Changes to a minibinder against a CesT family chaperone

The target was a CesT family type III secretion system chaperone from Ottowia thiooxydans.

Target sequence: MKPAILADHPGFQRLVDSLGCPLVLSTPRSFDLVFEGGLPVTVSLHPNDLEVAIDVWCYDAAPHKAQVRRNIVKSLLMLNHAALTEQAVRIGMDSRGLILLHGSQVLEGLQGTSFLNWLTQLVEQGRRIRTLLNTYEEEPDSQTRAAHPRGALLH

Starting binder sequence: SIEEELKEKGFDPELVEEVIEVLKEIAKEKGLKLRIIFKNNELKVEDDEKKVSFGLYFKDKYELEE

The two are predicted to dock like this:
């Protein structure tokens, strides 16, 4: 029991234990998952210590030219309102230009099955976002040499 | 300023400016009051009378490094 400690937080530890597998923490407050055929996921204890947060890493927007990136941002902003109204789920990005789907829930009372259902729902929504954003990658192959692989970020 | 606050969090000011300009476009297209704020890691436009909000979440590097 000694090395699997998450920020000395019994509630978060119970949630981790409910997943039914040993996890290697990426930080004292977070761990990563990859669903088979799916997207990378980070689960973290919210800075307020009361909530658990899920980030689903959907898409790397950094390679696009500024105008394409602007169109992506507009699509995300419009989608963020229309598609996510029933849950506290937000589309976002990090400082590297990676697009993510962010959600959080109160940790107290969150059961393993409820957590897994929520996680599965977010991953499914993240896949839809990735599918949408991949349409911006239908540009001609005339730039194939310049578009050398960056696959390590999202595979 | 919002740009300066997000620069301290690691975000390129040009990117932040792009998001703000898109938010202004959305506000104009939807007839919303132009009220752009940054709160709870979300940069958004809100209209209290229409009860709508459009935003983008900005993941803080410091939240990941604890």

Every structure and effect described here was predicted by computer, and none was measured.

The first mutant had aspartate in place of Phe54, on the binder's third strand, where the ring lay against the target's Met78 and His81. As modeled, the change appeared to impair binding severely. Aspartate hydrogen-bonded to His81 but lost the packing, suggesting that a small charged group was a poor substitute for nonpolar bulk. The starting design remained the incumbent, the best so far and the basis for the next mutant.

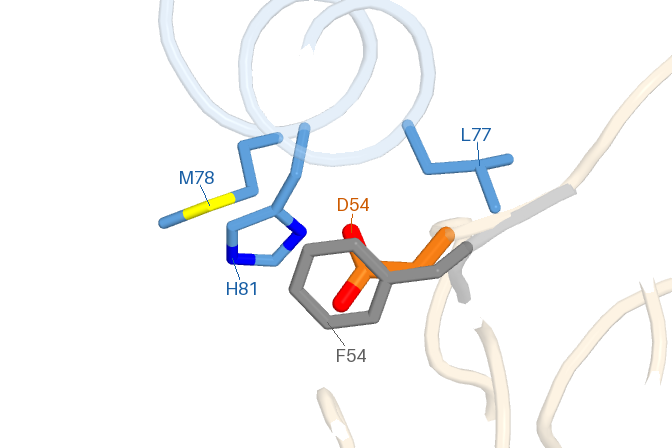
Aspartate in place of Phe54 near the target's Leu77, Met78 and His81, with the old side chain gray, the new one orange and target residues blue. The close-ups each come from a single predicted structure, whose polar contacts are dashed; the text counts only contacts that most of the models share.

Next came aspartate in place of Glu18, on the binder's second helix, which formed a salt bridge with the target's Arg69. This sequence was predicted to bind more tightly, and it became the incumbent. Asp18 paired with both Arg69 and Arg70 of the target, so the shorter side chain probably placed its charge better between them.

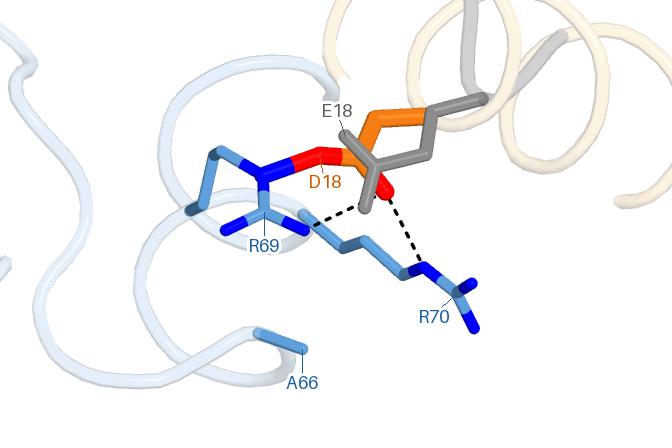
Aspartate in place of Glu18, with the target's Ala66, Arg69 and Arg70.

Three loop changes followed together: serine in place of Asp60, aspartate in place of Lys61 and asparagine in place of Glu66. Of the old residues, only Glu66 had a steady target contact, with Arg29. In silico, affinity rose, and all three were carried forward. Asp61 hydrogen-bonded to the target's Ser95, although it sat near the like charge of Asp94, while Ser60 and Asn66 had no lasting partners. No single change could be credited.

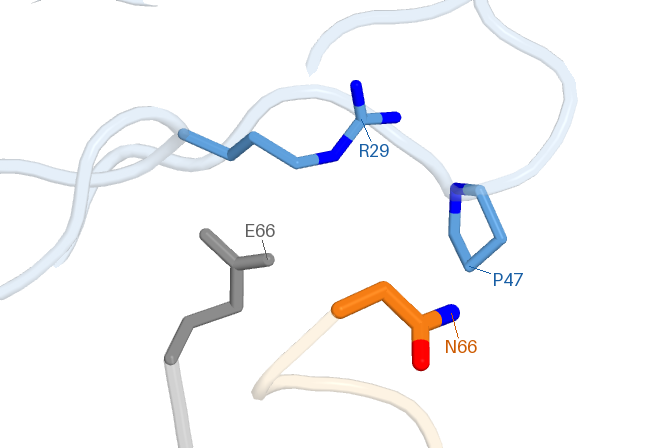
Asparagine in place of Glu66, with the old binder overlaid on the new pose, and the target's Arg29 and Pro47.

The next mutant put tyrosine in place of Phe54, against the target's Met78 and His81. The predicted verdict on binding was steady, and the incumbent stayed. Tyrosine covered the same two residues, and its hydroxyl apparently added little.

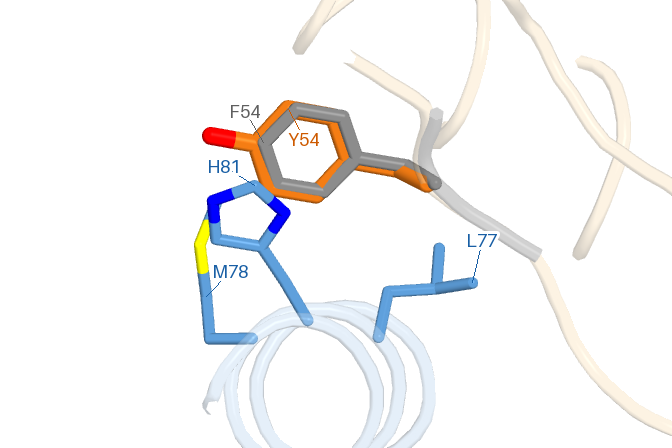
Tyrosine in place of Phe54, with the target's Leu77, Met78 and His81.

Leucine was then tried in place of Glu65, a loop residue with no regular target contact. Under this change, computed affinity hardly moved, and it was not kept. Leucine found no partner either, which probably explained the indifference.

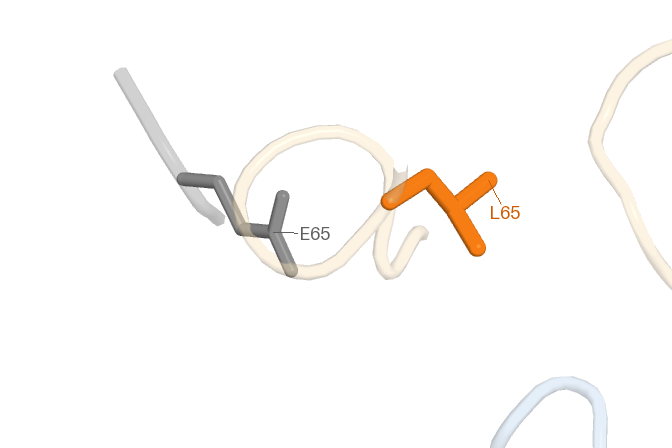
Leucine in place of Glu65, with the old binder overlaid on the new pose and no target residue near enough to draw.

Another mutant combined serine in place of Asp12, histidine in place of Phe54 and leucine in place of Tyr57. Asp12, in a loop, grazed the target's Ser95, and Phe54 met its Met78 and His81. Tyr57, on the third strand, lay over the target's Gly92, Leu100 and His102 and made backbone hydrogen bonds with Ile91 and Met93. With these changes the modeled hold loosened, and all were dropped. Ser12 had no steady contact, while His54 kept the old partners and bonded to the backbone of the target's Leu77. Leu57 preserved the backbone pairing but packed only against His102. Losing the broad tyrosine ring may have mattered, though that change was never tested alone.

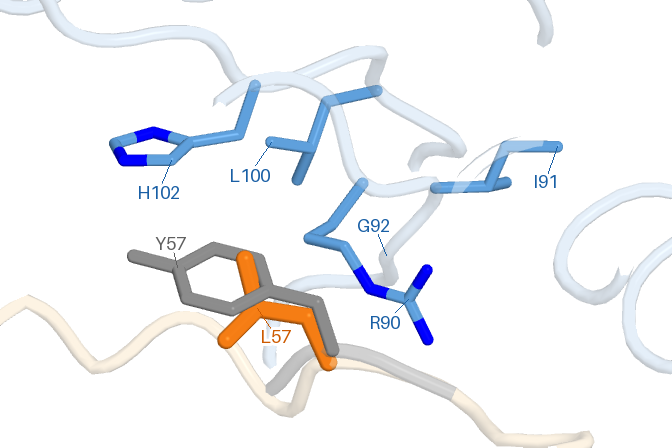
Leucine in place of Tyr57, with the target's Arg90, Ile91, Gly92, Leu100 and His102.

On the second helix, histidine went in place of Val22, which nestled among the target's Arg70, Val73, Lys74 and Leu77. In the model this appeared to impair binding, so valine stayed. Histidine touched only Lys74 and Leu77, and its larger, more polar ring probably fitted the site poorly.

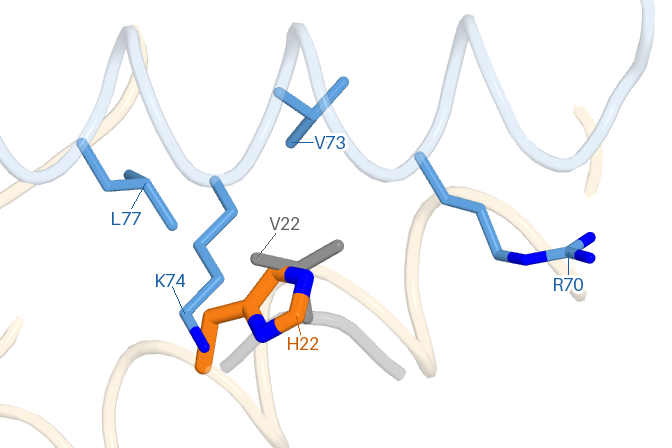
Histidine in place of Val22, with the target's Arg70, Val73, Lys74 and Leu77.

Then came alanine in place of Val52, a third-strand residue resting on the target's His81. The sequence was predicted to bind about as tightly as the incumbent, which stood. Alanine lost the contact, implying that it had contributed little.

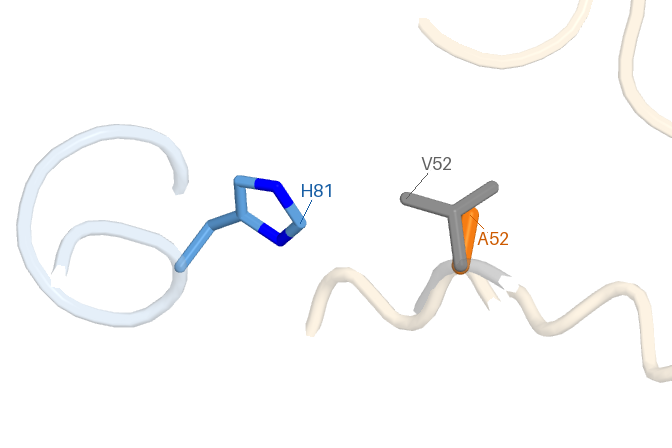
Alanine in place of Val52, with the target's His81.

Further along that strand, methionine went in place of Phe58, which only brushed the target's Met93. The calculation pointed to higher affinity, and this mutant became the incumbent. Methionine touched Met93 just as lightly. Elsewhere, the binder's Asp18 gained packing against the target's Arg69, and its Asp61 was no longer close to the target's Asp94. Those shifts may have helped, but the local contacts did not explain the gain.

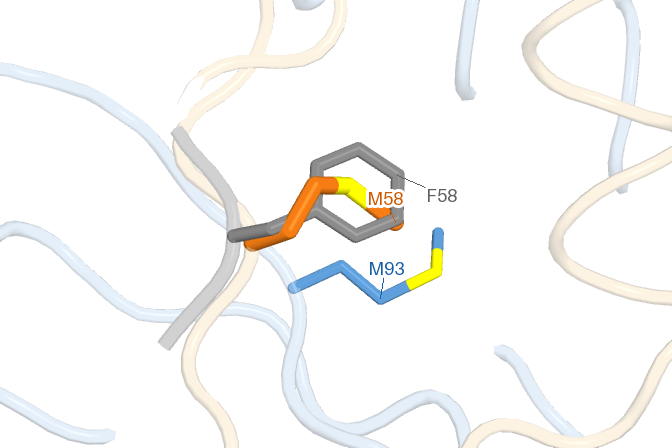
Methionine in place of Phe58, with the target's Met93.

The following mutant carried glutamate in place of Asp12, alanine in place of Val22 and threonine in place of Lys30. Asp12 now shared a backbone hydrogen bond with the target's Ser95, Val22 sat among its Arg70, Val73, Lys74 and Leu77, and Lys30, on the second helix, skimmed its Met78. The computed verdict was much worse binding, and the set was discarded. Glu12 kept the backbone bond, Thr30 had no stable contact, and Ala22 reached only Val73 and Lys74. An underfilled site at position 22 was a plausible cause, though it was not isolated.

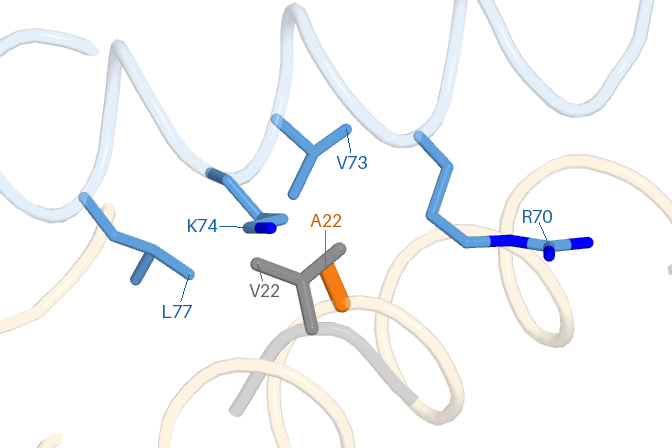
Alanine in place of Val22, with the target's Arg70, Val73, Lys74 and Leu77.

Threonine was next put in place of Glu29, a second-helix residue salt-bridged to the target's Lys74. Predicted affinity stayed about level, and the incumbent remained. The bridge disappeared, so it seemed dispensable, perhaps because the binder's Glu25 could also pair with that lysine.

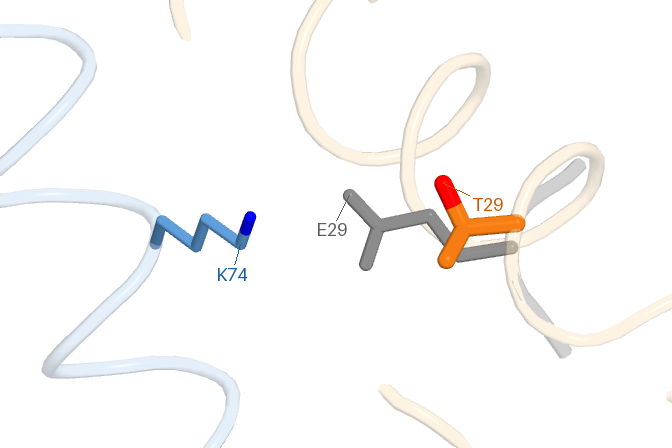
Threonine in place of Glu29, with the target's Lys74.

Back on the third strand, isoleucine went in place of Phe54, the ring against the target's Met78 and His81. The modeled hold was essentially unchanged, and phenylalanine was retained. Isoleucine leaned on the target's Leu77 and His81. Together with the tyrosine and aspartate mutants, this suggested that the site needed hydrophobic bulk, which did not have to be aromatic.

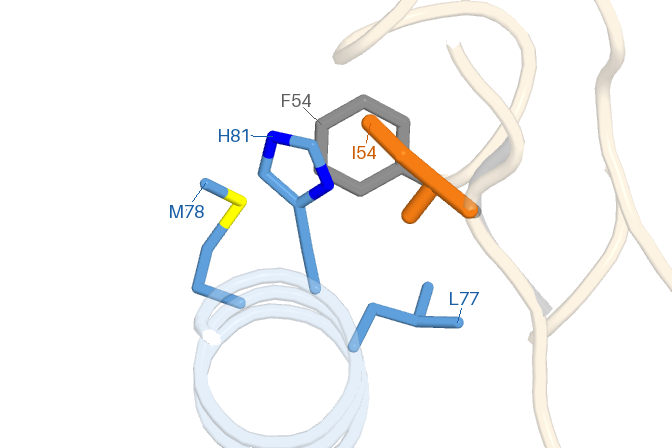
Isoleucine in place of Phe54, with the target's Leu77, Met78 and His81.

The next mutant had aspartate in place of Glu29, asparagine in place of Glu42 and proline in place of Leu56. Glu29 paired with the target's Lys74, and Glu42, on the second strand, with its Arg90. Leu56, on the third strand, packed against the target's Leu76, Ile91, Gly92 and Met93. Modeled together, the changes appeared to impair binding greatly, and none was kept. Asp29 retained its salt bridge and Asn42 hydrogen-bonded to Arg90, but Pro56 traded all of leucine's partners for the target's Leu77. Proline lacks a backbone amide hydrogen and tends to distort strands, making it the likeliest cause, though an unproven one.

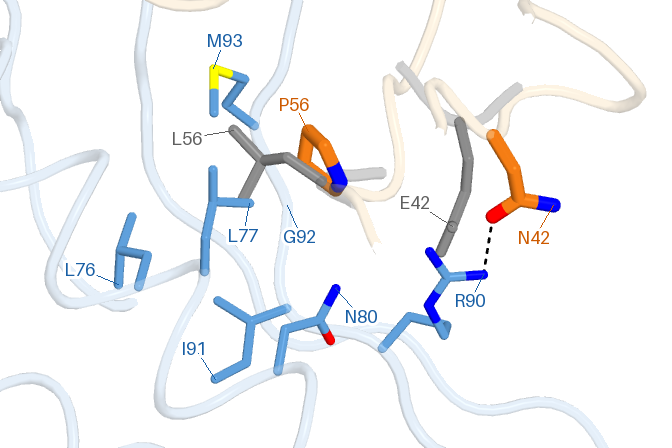
Proline in place of Leu56 and asparagine in place of Glu42, with the target's Leu76, Leu77, Asn80 and Arg90 through Met93.

Leucine then went in place of Lys59, on the third strand. The lysine formed a salt bridge with the target's Asp55, lay against its Trp57, Asp94 and Leu100, and paired backbones with Met93. This sequence was expected to bind with much the same tightness, and it was not adopted. Leucine lost Asp55 but kept the rest, suggesting that packing and backbone pairing could do without the charge.

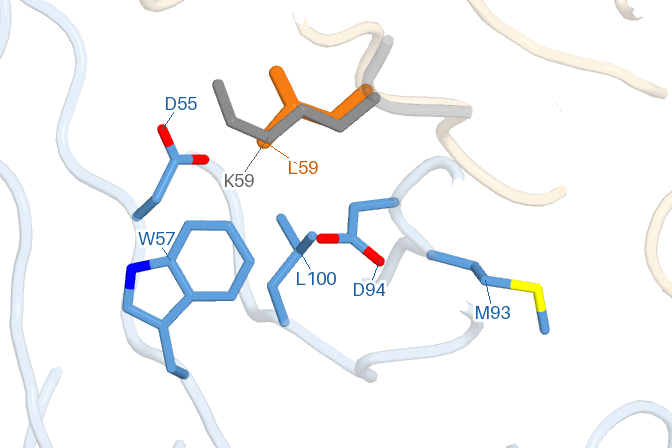
Leucine in place of Lys59, with the target's Asp55, Trp57, Met93, Asp94 and Leu100.

On the second helix, phenylalanine was tried in place of Leu23, which touched the target's Leu77. In silico, this lowered affinity, so leucine stayed. The ring still reached Leu77, but the binder's Val22 no longer did, as though the added bulk had disturbed the fit between the helices.

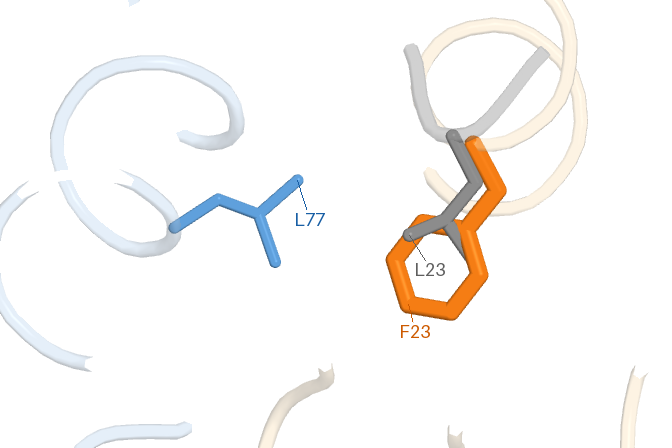
Phenylalanine in place of Leu23, with the target's Leu77.

Earlier in that helix, serine went in place of Leu15, which rested on the target's Met93, Arg96 and Gly97. The predicted verdict was no real difference, and the incumbent stood. Serine only grazed those residues, but the binder's Asp12 and Glu14 gained salt bridges to the target's Arg145, and its Val19 reached Met93, possibly offsetting the loss.

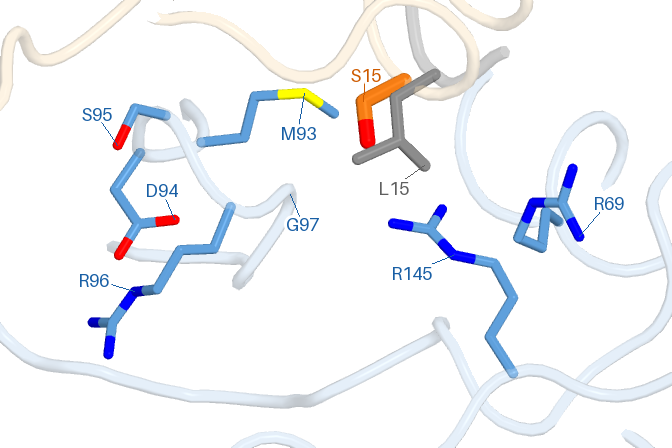
Serine in place of Leu15, with target residues including Met93, Arg96, Gly97 and Arg145.

Next was leucine in place of Gly10, a loop residue in faint contact with the target's Ser95. Under this change, computed affinity held about where it was, and glycine stayed. Leucine's contact was equally faint, so the added side chain apparently found little to grip.

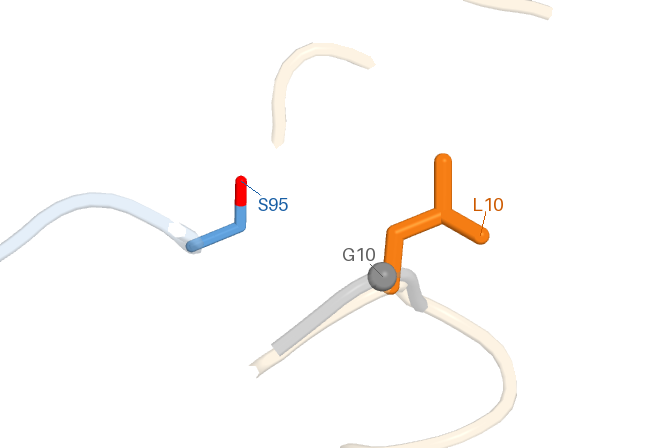
Leucine in place of Gly10, with the target's Ser95.

Phenylalanine was also put in place of Ile26, on the second helix, against the target's Lys74, Leu77 and Met78. With it, the predicted hold loosened, and the change was dropped. The ring kept only Met78, which the binder's Phe54 ceased to touch. The compact, branched isoleucine probably suited this space better.

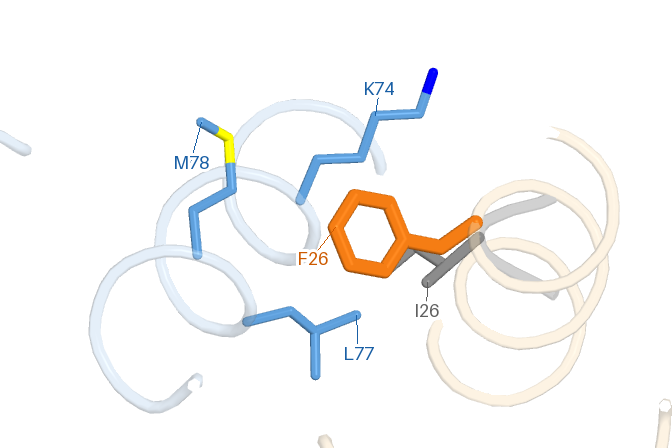
Phenylalanine in place of Ile26, with the target's Lys74, Leu77 and Met78.

Tyrosine went in place of Ser53, a third-strand residue whose backbone hydrogen-bonded to the target's His81. As modeled, it appeared to impair binding sharply, and serine was retained. The backbone bond survived, while the binder's Glu14 lost packing against the target's Arg69, and its Glu25 lost both packing and a salt bridge with Lys74. The large ring may have shifted the binder, but the local contacts did not account for so large a loss.

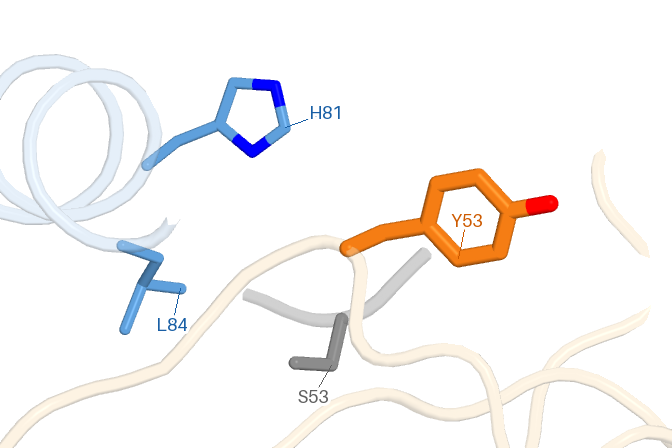
Tyrosine in place of Ser53, with the target's His81 and Leu84.

The best design overall therefore carried Asp18, Met58, Ser60, Asp61 and Asn66. It was predicted to bind far better than the start, and its interface was modeled with confidence.

Final binder sequence: SIEEELKEKGFDPELVEDVIEVLKEIAKEKGLKLRIIFKNNELKVEDDEKKVSFGLYMKSDYELEN

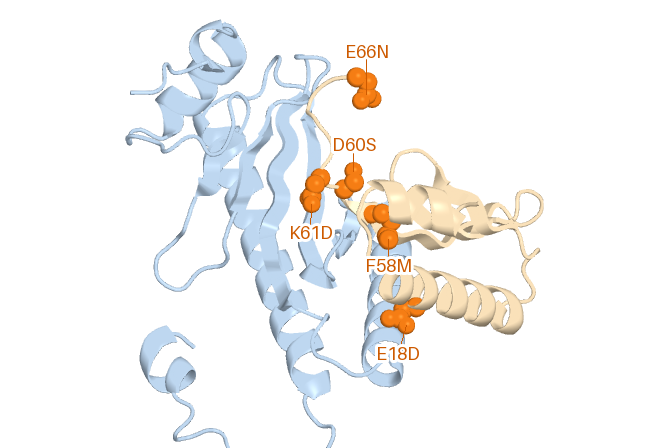
The whole final complex, with the target pale blue, the binder pale orange and side chains that differ from the start as orange spheres.

The predictions favored a binder that met this target with a helix and a strand. On the helix, they favored aspartate at position 18, facing the target's Arg69 and Arg70, and aliphatic side chains at 22, 23 and 26, around its Leu77. On the strand, they favored hydrophobic bulk at 54, methionine over phenylalanine at 58, and serine over tyrosine at 53. The binder's Leu56 and Tyr57 looked worth preserving, on evidence from combined changes only, and backbone pairing from positions 57 and 59 tied the strand to the target's Ile91 and Met93. The salt bridges from positions 29 and 59 each appeared optional. The predictions argued against rings at 22, 23 and 26, aspartate at 54 and, less certainly, alanine at 22 and proline at 56.